The target was a deaminase from Actinomycetes, possibly a single domain of the protein.

Target sequence: MRKVVVSQILSLDGRITGPGGDVMVMPFDDGFSDNNAELLRGAGTVLLGRTTFEGFRDYWPDVRDDPDQPELEREISRLNWAVDKVVVSDTLTAEDTEPWSATTRVVPRVQAHEVVRSLREEEGGDVVVFGSHVLWNDLLSHGLVDELHLLFGPGVVGTDGIPAFEDAAPARFRLLDVHRWEGSDLVRLRYAVHPA

Starting nanobody (VHH) sequence: QVQLVESGGGLVQPGGSLRLSCAASGFTSAIYGMAWFRQAPGKEREGVSWLWIIYGRATYVDSVKDRFTISRHNANNTVYLQMNMLKPEDTAIYYCAAMVTFGKIEDESKYDYWGQGTQVTVSS

In silico complex, binder last:
């Protein structure tokens, strides 16, 4: 059984962006990169919404071979090249997945839950969702998320930011772990979604 | 209302420095990239420096590499261009631009919003 693990960076007050879409209220620092690398090393599949996939596609491919980038960043790029990717979209074409078309499949929204259920029943590394908050909120509301990894940055955005949790019913989760990185203001909280 | 407001231009001697700022406000979607472009008299506008906002990674046109540094304010969507060792050929109007639609960072056609520009003149 493969776990479905969500990784989401957010502000202290639970926002994924600031007013005007400002993502720099979150510290995308070495702790963030360490967390991403850790998850990618254990991932059998990366599951993304269209917007997050497009961001990864337009940034990460060229990092692999950039000698000016730190080794950790180049490793993250190599892992992104290698990992199987599933992108939930009704509009993305196979050509739109270049240069990663060999490892990427696009599934329509109506098939997303069944694809995730099928992946959970397989052997292999985890199904990891990076960001894609609309996608992971939908999966969560249908019992398809096993762990939430919440990376809290040190800022308060306020009510004009986009909330990390949308349309959520009241719920309680079980804390599995707390982690911080030296030199980083990020705190990672790992929660099990299904209490024991 | 979306606005990009540049400041910090002016007259400087060769070898001098200037710091440009670009303050972004009124955006209702994420800003994925910000960049500085410049247009010298009688020339076409050209890219100078680019910043992936999420990753904090910068790139530069070869003619300004190691002299210019693009950076971002920690708390908002304000970017700076620190221009050191200025040369007469750096004389131009400098424009700030913002990308809200994913694309290659250096592709000028992907920049949806533009500032009014600030004049930089390098002259003895």
């Amino acid at each position: 059984m493969r776990k479905v693990v969500v990784s989401q960076i957010l502000s202290l007050d639970g926002r994924i962006t600031g007013p005007g879409g400002d993502v720099m209220v979150m510290p995308f620092d070495d702790g963030f990169s360490d967390n991403n690398a850790e998850l990618l090393r254990g991932a059998g599949t990366v599951l993304l919404g269209r917007t997050t996939f497009e961001g990864f596609r337009d940034y990460w491919p060229d990092v692999r071979d950039d000698p000016d980038q730190p080794e950790l960043e180049r490793e993250i790029s190599r892992l992104n090249w290698a990992v199987d990717k599933v992108v939930v979209s009704d509009t993305l074409t196979a050509e739109d997945t270049e240069p990663w078309s060999a490892t990427t499949r696009v599934v329509p929204r109506v098939q997303a839950h069944e694809v995730v259920r099928s992946l959970r029943e397989e052997e292999g590394g985890d199904v990891v969702v990076f960001g894609s908050h609309v996608l992971w909120n939908d999966l969560l509301s249908h019992g398809l998320v096993d762990e939430l990894h919440l990376l809290f940055g040190p800022g308060v955005v306020g009510t004009d930011g986009i909330p990390a949790f949308e349309d959520a019913a009241p719920a309680r989760f079980r804390l599995l772990d707390v982690h911080r990185w030296e030199g980083s203001d990020l705190v990672r909280l790992r929660y099990a979604v299904h209490p024991a | 209302q979306v606005q990009l407001v540049e400041s910090g231009g002016g007259l400087v001697q060769p070898g001098g420095s200037l710091r440009l700022s670009c303050a972004a406000s009124g955006f209702t979607s994420a800003i994925y990239g910000m960049a500085w472009f410049r247009q010298a008299p009688g020339k076409e506008r050209e890219g100078v420096s680019w910043l992936w906002i999420i990753y904090g990674r910068a790139t530069y046109v070869d003619s300004v590499k190691d002299r210019f540094t693009i950076s971002r304010h920690n708390a908002n969507n304000t970017v700076y261009l620190q221009m050191n060792m200025l040369k007469p050929e750096d004389t131009a109007i400098y424009y700030c631009a913002a990308m809200v639609t994913f694309g290659k960072i250096e592709d000028e056609s992907k920049y949806d919003y533009w500032g009014q520009g600030t004049q930089v003149t390098v002259s003895s």

Residues are numbered sequentially along each chain, not by an antibody scheme. The site combined two main parts of the target: a stretch running from the loop at Gly20 past hydrophobic Val23, Met24 and Phe28, and a largely helical region where Tyr59 and Trp60 lay among acidic residues. The starting binder's CDR2 reached both, CDR3 met the helical region, and framework Arg72 touched target Asp22 and Met24. All structures and binding outcomes here were computed, not measured.

## Variant 1: Tyr55Gly

Tyr55Gly removed a CDR2 ring that rested against target Tyr59 and Trp60. With this edit applied, predicted binding was greatly reduced. No reliable pose emerged, plausibly because glycine gave up the aromatic packing and loosened the loop. The starting sequence remained the working design.

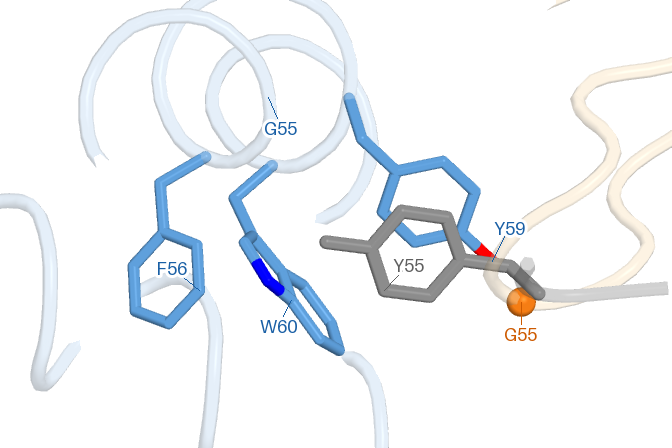
Tyr55Gly near target Gly55, Phe56, Tyr59 and Trp60, with the old side chain gray, the new residue orange and the target's residues blue. Dashes in these pictures mark polar contacts in a single prediction; only those that persist from model to model count as bonds in the text.

## Variant 2: Tyr55Trp and Gly103Tyr

Tyr55Trp enlarged the same ring, while Gly103Tyr replaced a CDR3 glycine whose backbone hydrogen-bonded to target Asp58. Compared with the working design, modelled binding was judged far worse. The binder could not be placed with confidence and the pair was dropped. Added bulk at either position may have crowded the interface.

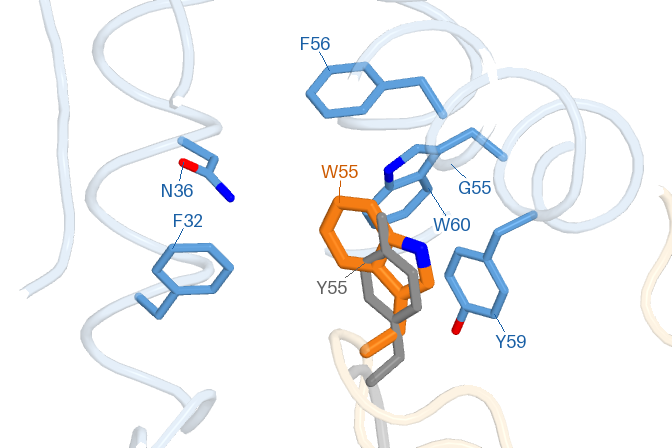
Tyr55Trp near target Phe32, Asn36, Tyr59 and Trp60.

## Variant 3: Arg57Lys

Arg57Lys changed a CDR2 residue that lay against target Tyr59 and formed a salt bridge with Asp66. Its predicted effect was to weaken binding sharply. No dependable pose was found, and arginine stayed. Positive charge alone seemed insufficient, perhaps because lysine lacks the reach and flat guanidinium group that let arginine engage a ring and a carboxylate together.

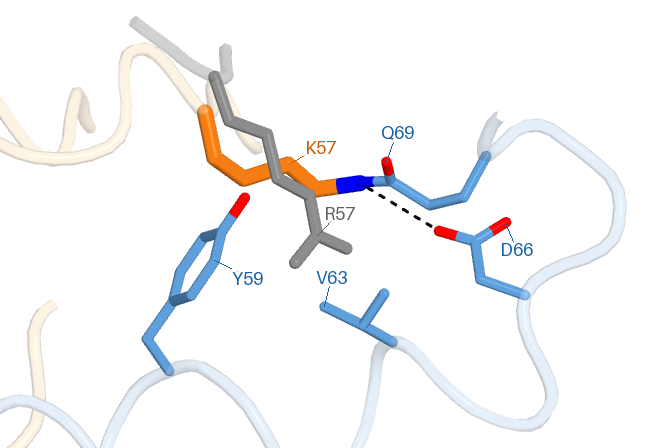
Arg57Lys near target Tyr59, Val63, Asp66 and Gln69.

## Variant 4: Ile53Met

Ile53Met put a flexible, unbranched side chain where CDR2 touched target Met24. Carrying it, the binder formed a stronger modelled interaction than the working design, and the edit was kept. Methionine had no consistent target contact in this model, but binder Arg57 gained a salt bridge with target Asp62. The benefit may have come indirectly, through how the loop settled.

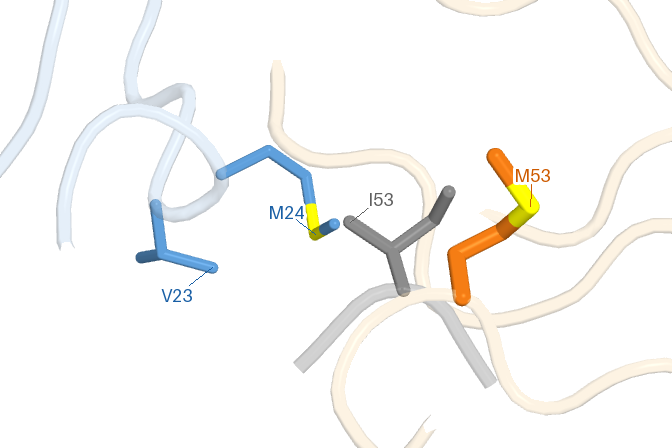
Ile53Met beside target Val23 and Met24.

## Variant 5: Ala30Leu and Tyr55Asn

Ala30Leu enlarged a CDR1 residue that grazed target Gly20 and Gly21, and Tyr55Asn put a small amide in place of the ring against target Tyr59 and Trp60. With both applied, expected binding fell steeply, and neither was kept. There was no trustworthy pose. Loss of the ring was a likely cause, given Tyr55Gly, though leucine could have contributed.

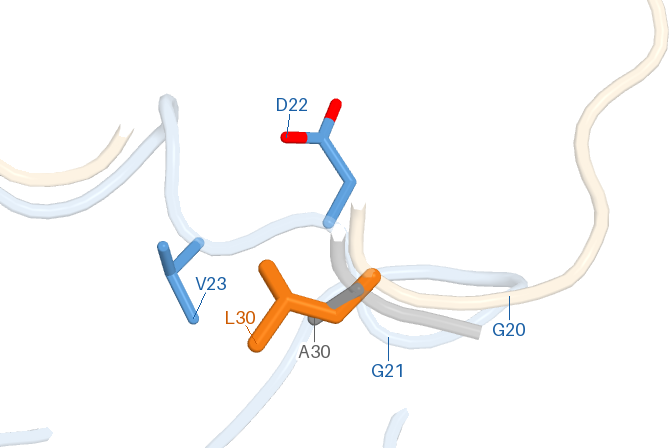
Ala30Leu beside target Gly20, Gly21, Asp22 and Val23.

## Variant 6: Ser29Arg

Ser29Arg introduced a long, positive side chain where CDR1 brushed target Gly20 and Gly21. Its computed binding was judged about equal to the working design's, so serine stayed. Arginine only skimmed Gly20 and found no acidic partner, which probably explained the lack of effect.

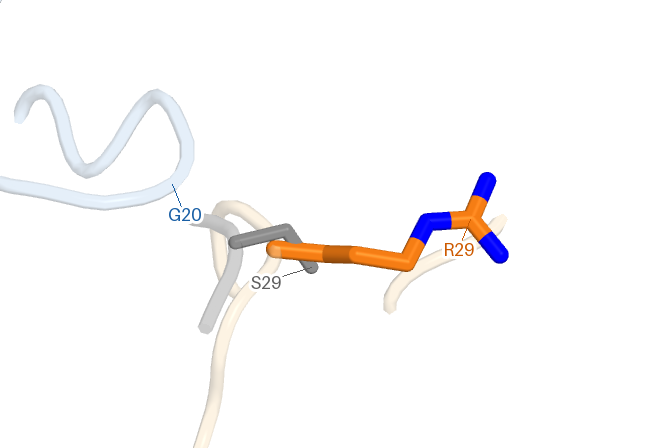
Ser29Arg beside target Gly20.

## Variant 7: Met99Lys

Met99Lys added a positive charge at a CDR3 position with no stable target contact. The edit strengthened predicted binding and joined the working design. Lysine only lightly touched target Asp58, but binder Trp52 and Phe102 now packed against that aspartate, and binder Ala30 gained a backbone hydrogen bond with target Gly20. A charge complementary to this acidic surface may have helped seat the binder.

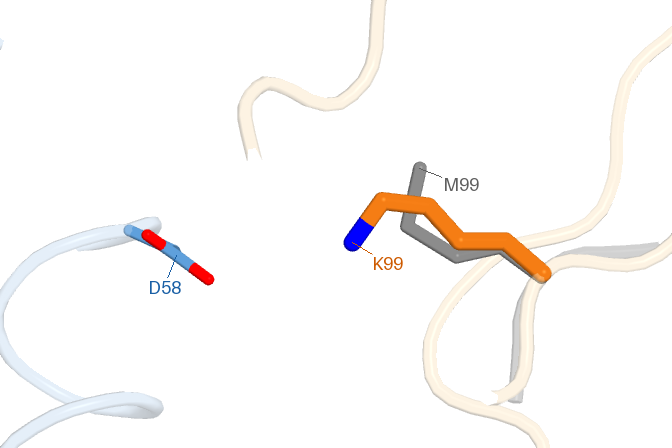
Met99Lys near target Asp58.

## Variant 8: Ser29Pro

Ser29Pro replaced a CDR1 serine that by now shared a backbone hydrogen bond with target Gly20. Carrying proline, the binder formed a weaker predicted interaction, and the edit was discarded. The bond gave way to a glancing contact, perhaps because proline restricts the backbone and lacks an amide hydrogen. Binder Ile54 gained contact with target Met24, but binder Glu106 came near the like-charged target Asp62.

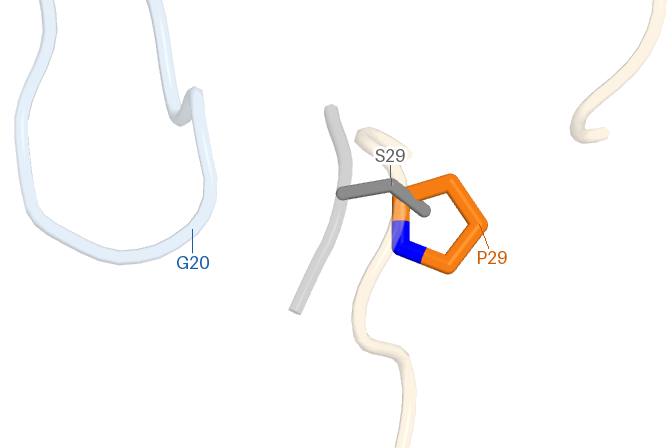
Ser29Pro beside target Gly20.

## Variant 9: Ala30Thr and Val100Thr

Ala30Thr changed the CDR1 alanine bonded to the backbone of target Gly20, and Val100Thr a CDR3 residue without a lasting target contact. With both applied, modelled binding was enhanced, and both were carried forward. Thr30 hydrogen-bonded to the backbone of target Gly21 and packed against Val23, while Thr100 still had no steady partner. Threonine's hydroxyl and methyl seemed suited to exposed backbone beside a hydrophobic residue, although neither edit was tested alone.

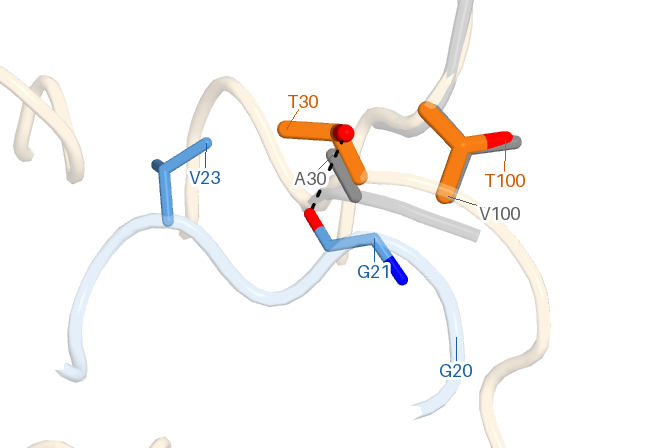
Ala30Thr and Val100Thr, with target Gly20, Gly21 and Val23.

## Variant 10: Trp52Phe and Tyr55Val

Trp52Phe and Tyr55Val shrank two CDR2 aromatics, the first lying against target Asp58 and Tyr59, the second against Tyr59 and Trp60. Predicted binding was judged far worse than the working design's, and both were dropped. Phe52 kept its partners, while Val55 touched target Phe56 and Tyr59 in a shifted pose. CDR1 lost its hydrogen bonds to target Gly20 and Gly21, binder Ile54 traded target Phe28 for Gly55, and binder Arg57 reached target Ser33 and Trp60. The smaller side chains probably no longer held the binder in register.

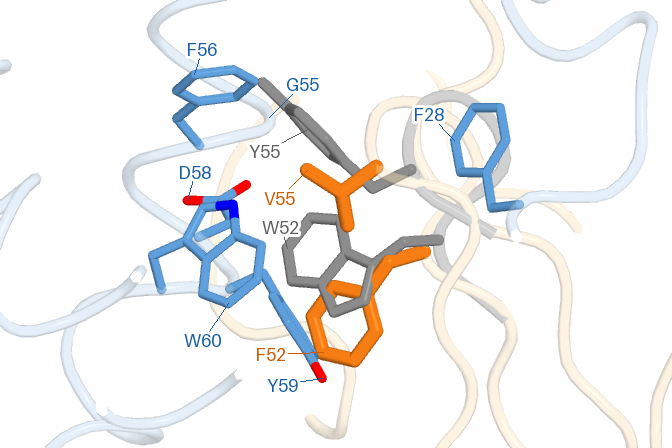
Tyr55Val and Trp52Phe near target Phe56, Asp58, Tyr59 and Trp60, with the old binder laid onto the new pose.

## Variant 11: Gly103Val

Gly103Val added a branched side chain where the CDR3 backbone bonded to target Asp58. Its computed effect was to weaken binding severely, so glycine stayed. No convincing pose remained. As with the earlier tyrosine here, there may have been too little room, or the loop may have needed glycine's backbone freedom.

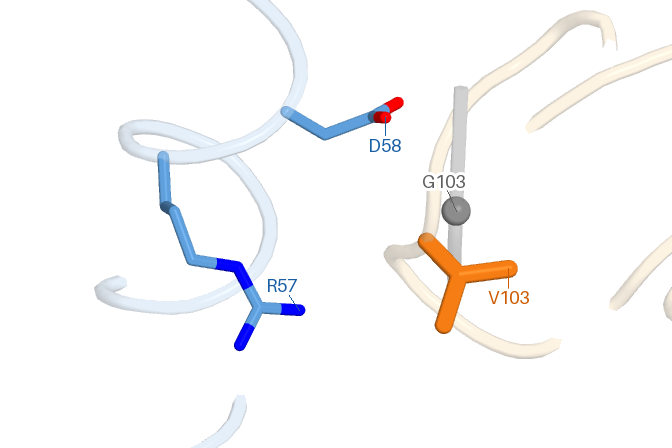
Gly103Val beside target Arg57 and Asp58.

## Variant 12: Thr30Leu and Met53Leu

Thr30Leu removed the hydroxyl from the CDR1 residue contacting target Gly21 and Val23, and Met53Leu altered a CDR2 residue that now rested on target Met24. Carrying both, the binder formed a weaker modelled interaction, and neither was retained. The leucines kept the hydrophobic contacts, but the hydrogen bond to Gly21 disappeared. That loss was a plausible cause, though an effect of Leu53 could not be excluded.

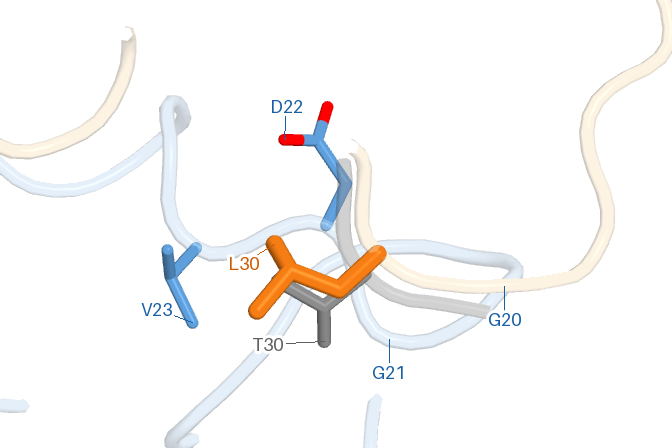
Thr30Leu beside target Gly20, Gly21, Asp22 and Val23.

## Variant 13: Arg57Met

Arg57Met neutralized the CDR2 residue that bridged to target Asp62 and Asp66 and lay along Tyr59, Val63 and Gln69. With it applied, predicted binding dropped sharply, and the edit was rejected. No pose could be assigned reliably. Methionine offers a long chain for packing, but presumably could not make up for the salt bridges.

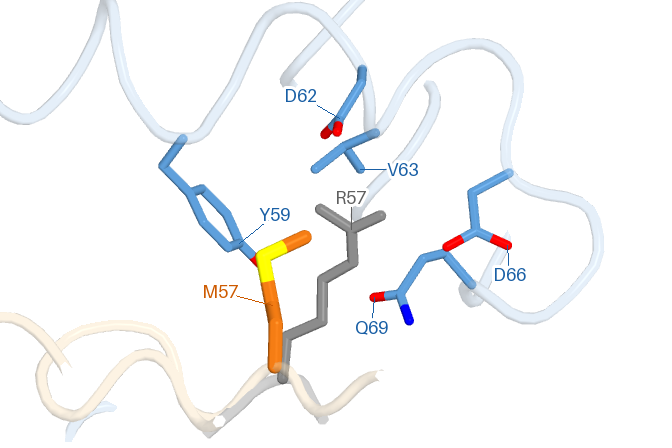
Arg57Met laid onto the earlier design's pose, near target Tyr59, Asp62, Val63, Asp66 and Gln69.

## Variant 14: Thr30Ser and Phe102Leu

Thr30Ser trimmed the CDR1 residue beside target Gly21 and Val23, while Phe102Leu replaced a CDR3 ring spanning target Thr51, Glu54, Gly55 and Asp58. Against the working design, computed binding was judged far worse, and the pair was set aside. Serine kept the hydrogen bond but lost Val23, and leucine held only Glu54. Reduced packing at either or both positions was the likely cost.

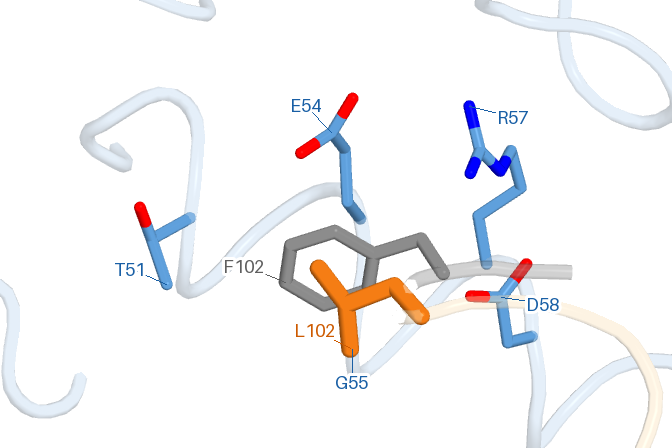
Phe102Leu near target Thr51, Glu54, Gly55 and Asp58.

## Variant 15: Phe102Tyr

Phe102Tyr added a hydroxyl to that same CDR3 ring on the target helix. The edit weakened predicted binding and was not kept. Tyrosine still covered target Thr51, Glu54 and Gly55 but lost Asp58, suggesting that accommodating the polar group nudged the ring out of place.

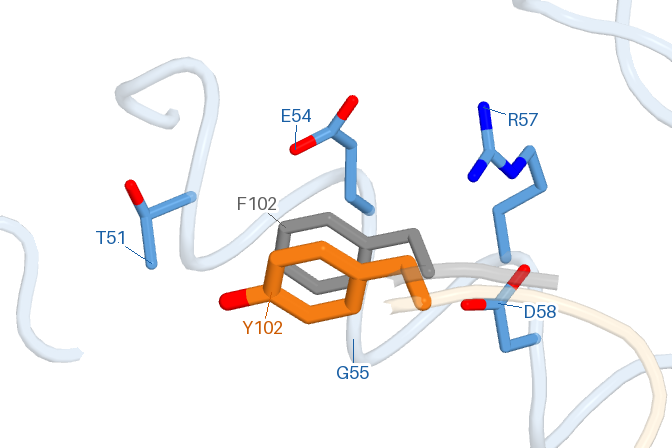
Phe102Tyr near target Thr51, Glu54, Gly55 and Asp58.

## Variant 16: Tyr55Phe

Tyr55Phe took only the hydroxyl from the CDR2 ring against target Tyr59 and Trp60. Carrying it, the binder formed a weaker computed interaction, so tyrosine stayed. Phenylalanine retained Tyr59 but not Trp60. The hydroxyl may have supplied the reach or orientation needed to touch both.

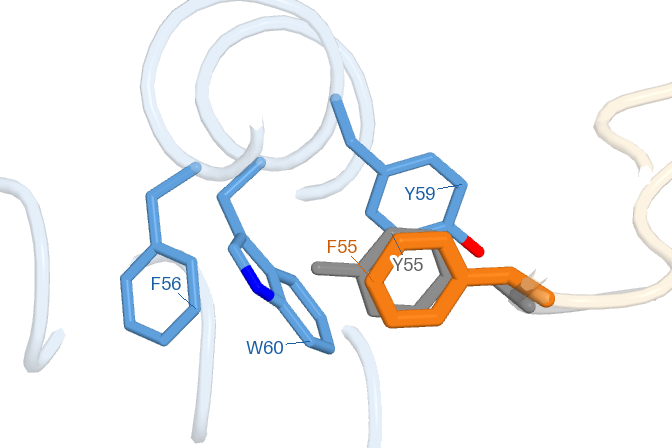
Tyr55Phe beside target Phe56, Tyr59 and Trp60.

## Variant 17: Ile54Asn

Ile54Asn placed a polar amide where CDR2 met target Val23 and Phe28. With this edit, expected binding was roughly maintained, and the working design stood. Asparagine kept only Phe28, and binder Ser29 lost its bond to target Gly20. New packing of binder Thr30 against target Gly21, and of binder Tyr55 against target Phe28, may have compensated.

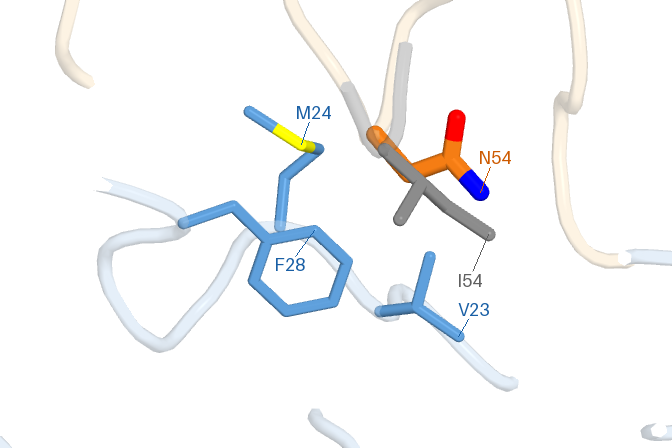
Ile54Asn near target Val23, Met24 and Phe28.

## Variant 18: Thr30Glu and Tyr55Phe

Thr30Glu put an acid where CDR1 engaged target Gly21 and Val23, and Tyr55Phe again altered the ring against target Tyr59 and Trp60. Modelled binding was judged far worse than the working design's, and neither edit was adopted. Glu30 merely grazed target Gly20 and Gly21, Phe55 lost target Trp60, and binder Arg57 lost its bridge to target Asp62. The drop exceeded that of Tyr55Phe alone, suggesting that glutamate added its own penalty near this acidic loop.

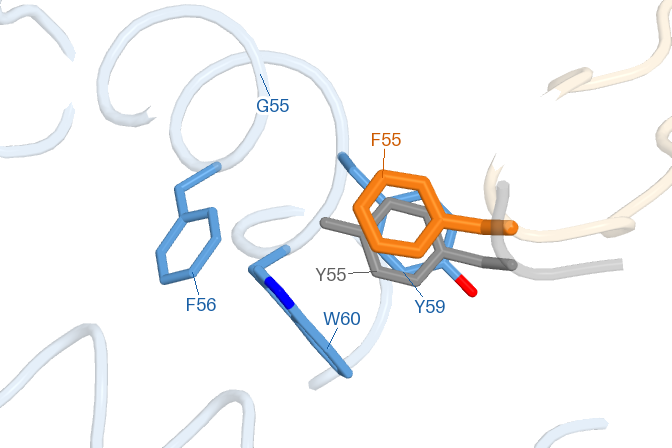
Tyr55Phe near target Gly55, Phe56, Tyr59 and Trp60.

## The final design

The best design was variant 9, carrying Ala30Thr, Ile53Met, Met99Lys and Val100Thr. Its predicted binding was far better than the starting nanobody's, and its interface was modelled with confidence.

Final sequence: QVQLVESGGGLVQPGGSLRLSCAASGFTSTIYGMAWFRQAPGKEREGVSWLWMIYGRATYVDSVKDRFTISRHNANNTVYLQMNMLKPEDTAIYYCAAKTTFGKIEDESKYDYWGQGTQVTVSS

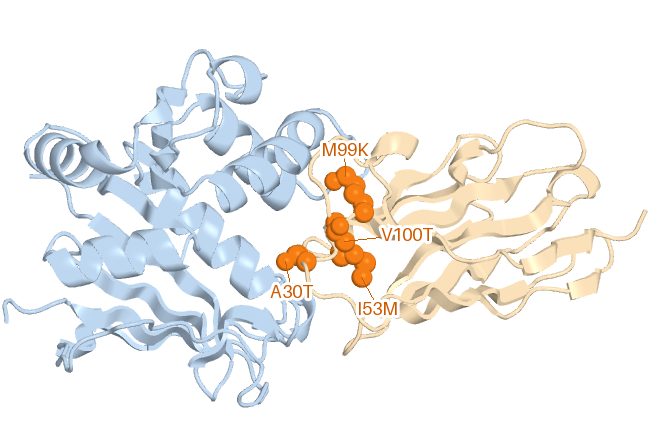
The final complex, with the target pale blue, the binder pale orange and side chains that differ from the start as orange spheres.

## What the target wants from a binder

The predictions favored aromatic and positive side chains against the target's helical region. Binder Tyr55 spanned target Tyr59 and Trp60, Arg57 paired with target Asp62 and Asp66, and Phe102 covered the helix around target Gly55, with Gly103 bonding to target Asp58. Binder Trp52 packed alongside, though it was never edited alone. Lysine was favored at binder position 99, and framework Lys65 added a salt bridge to target Asp68.

Toward the target's Gly20 loop, the favored design offered a hydrogen-bonding backbone at binder position 29, threonine at 30 and methionine at 53. Binder position 54 tolerated asparagine, and 29 had tolerated arginine earlier on. The predictions argued against proline at 29, bulk at 103, probably large or acidic residues at 30, and even conservative replacements of binder Tyr55, Arg57 or Phe102.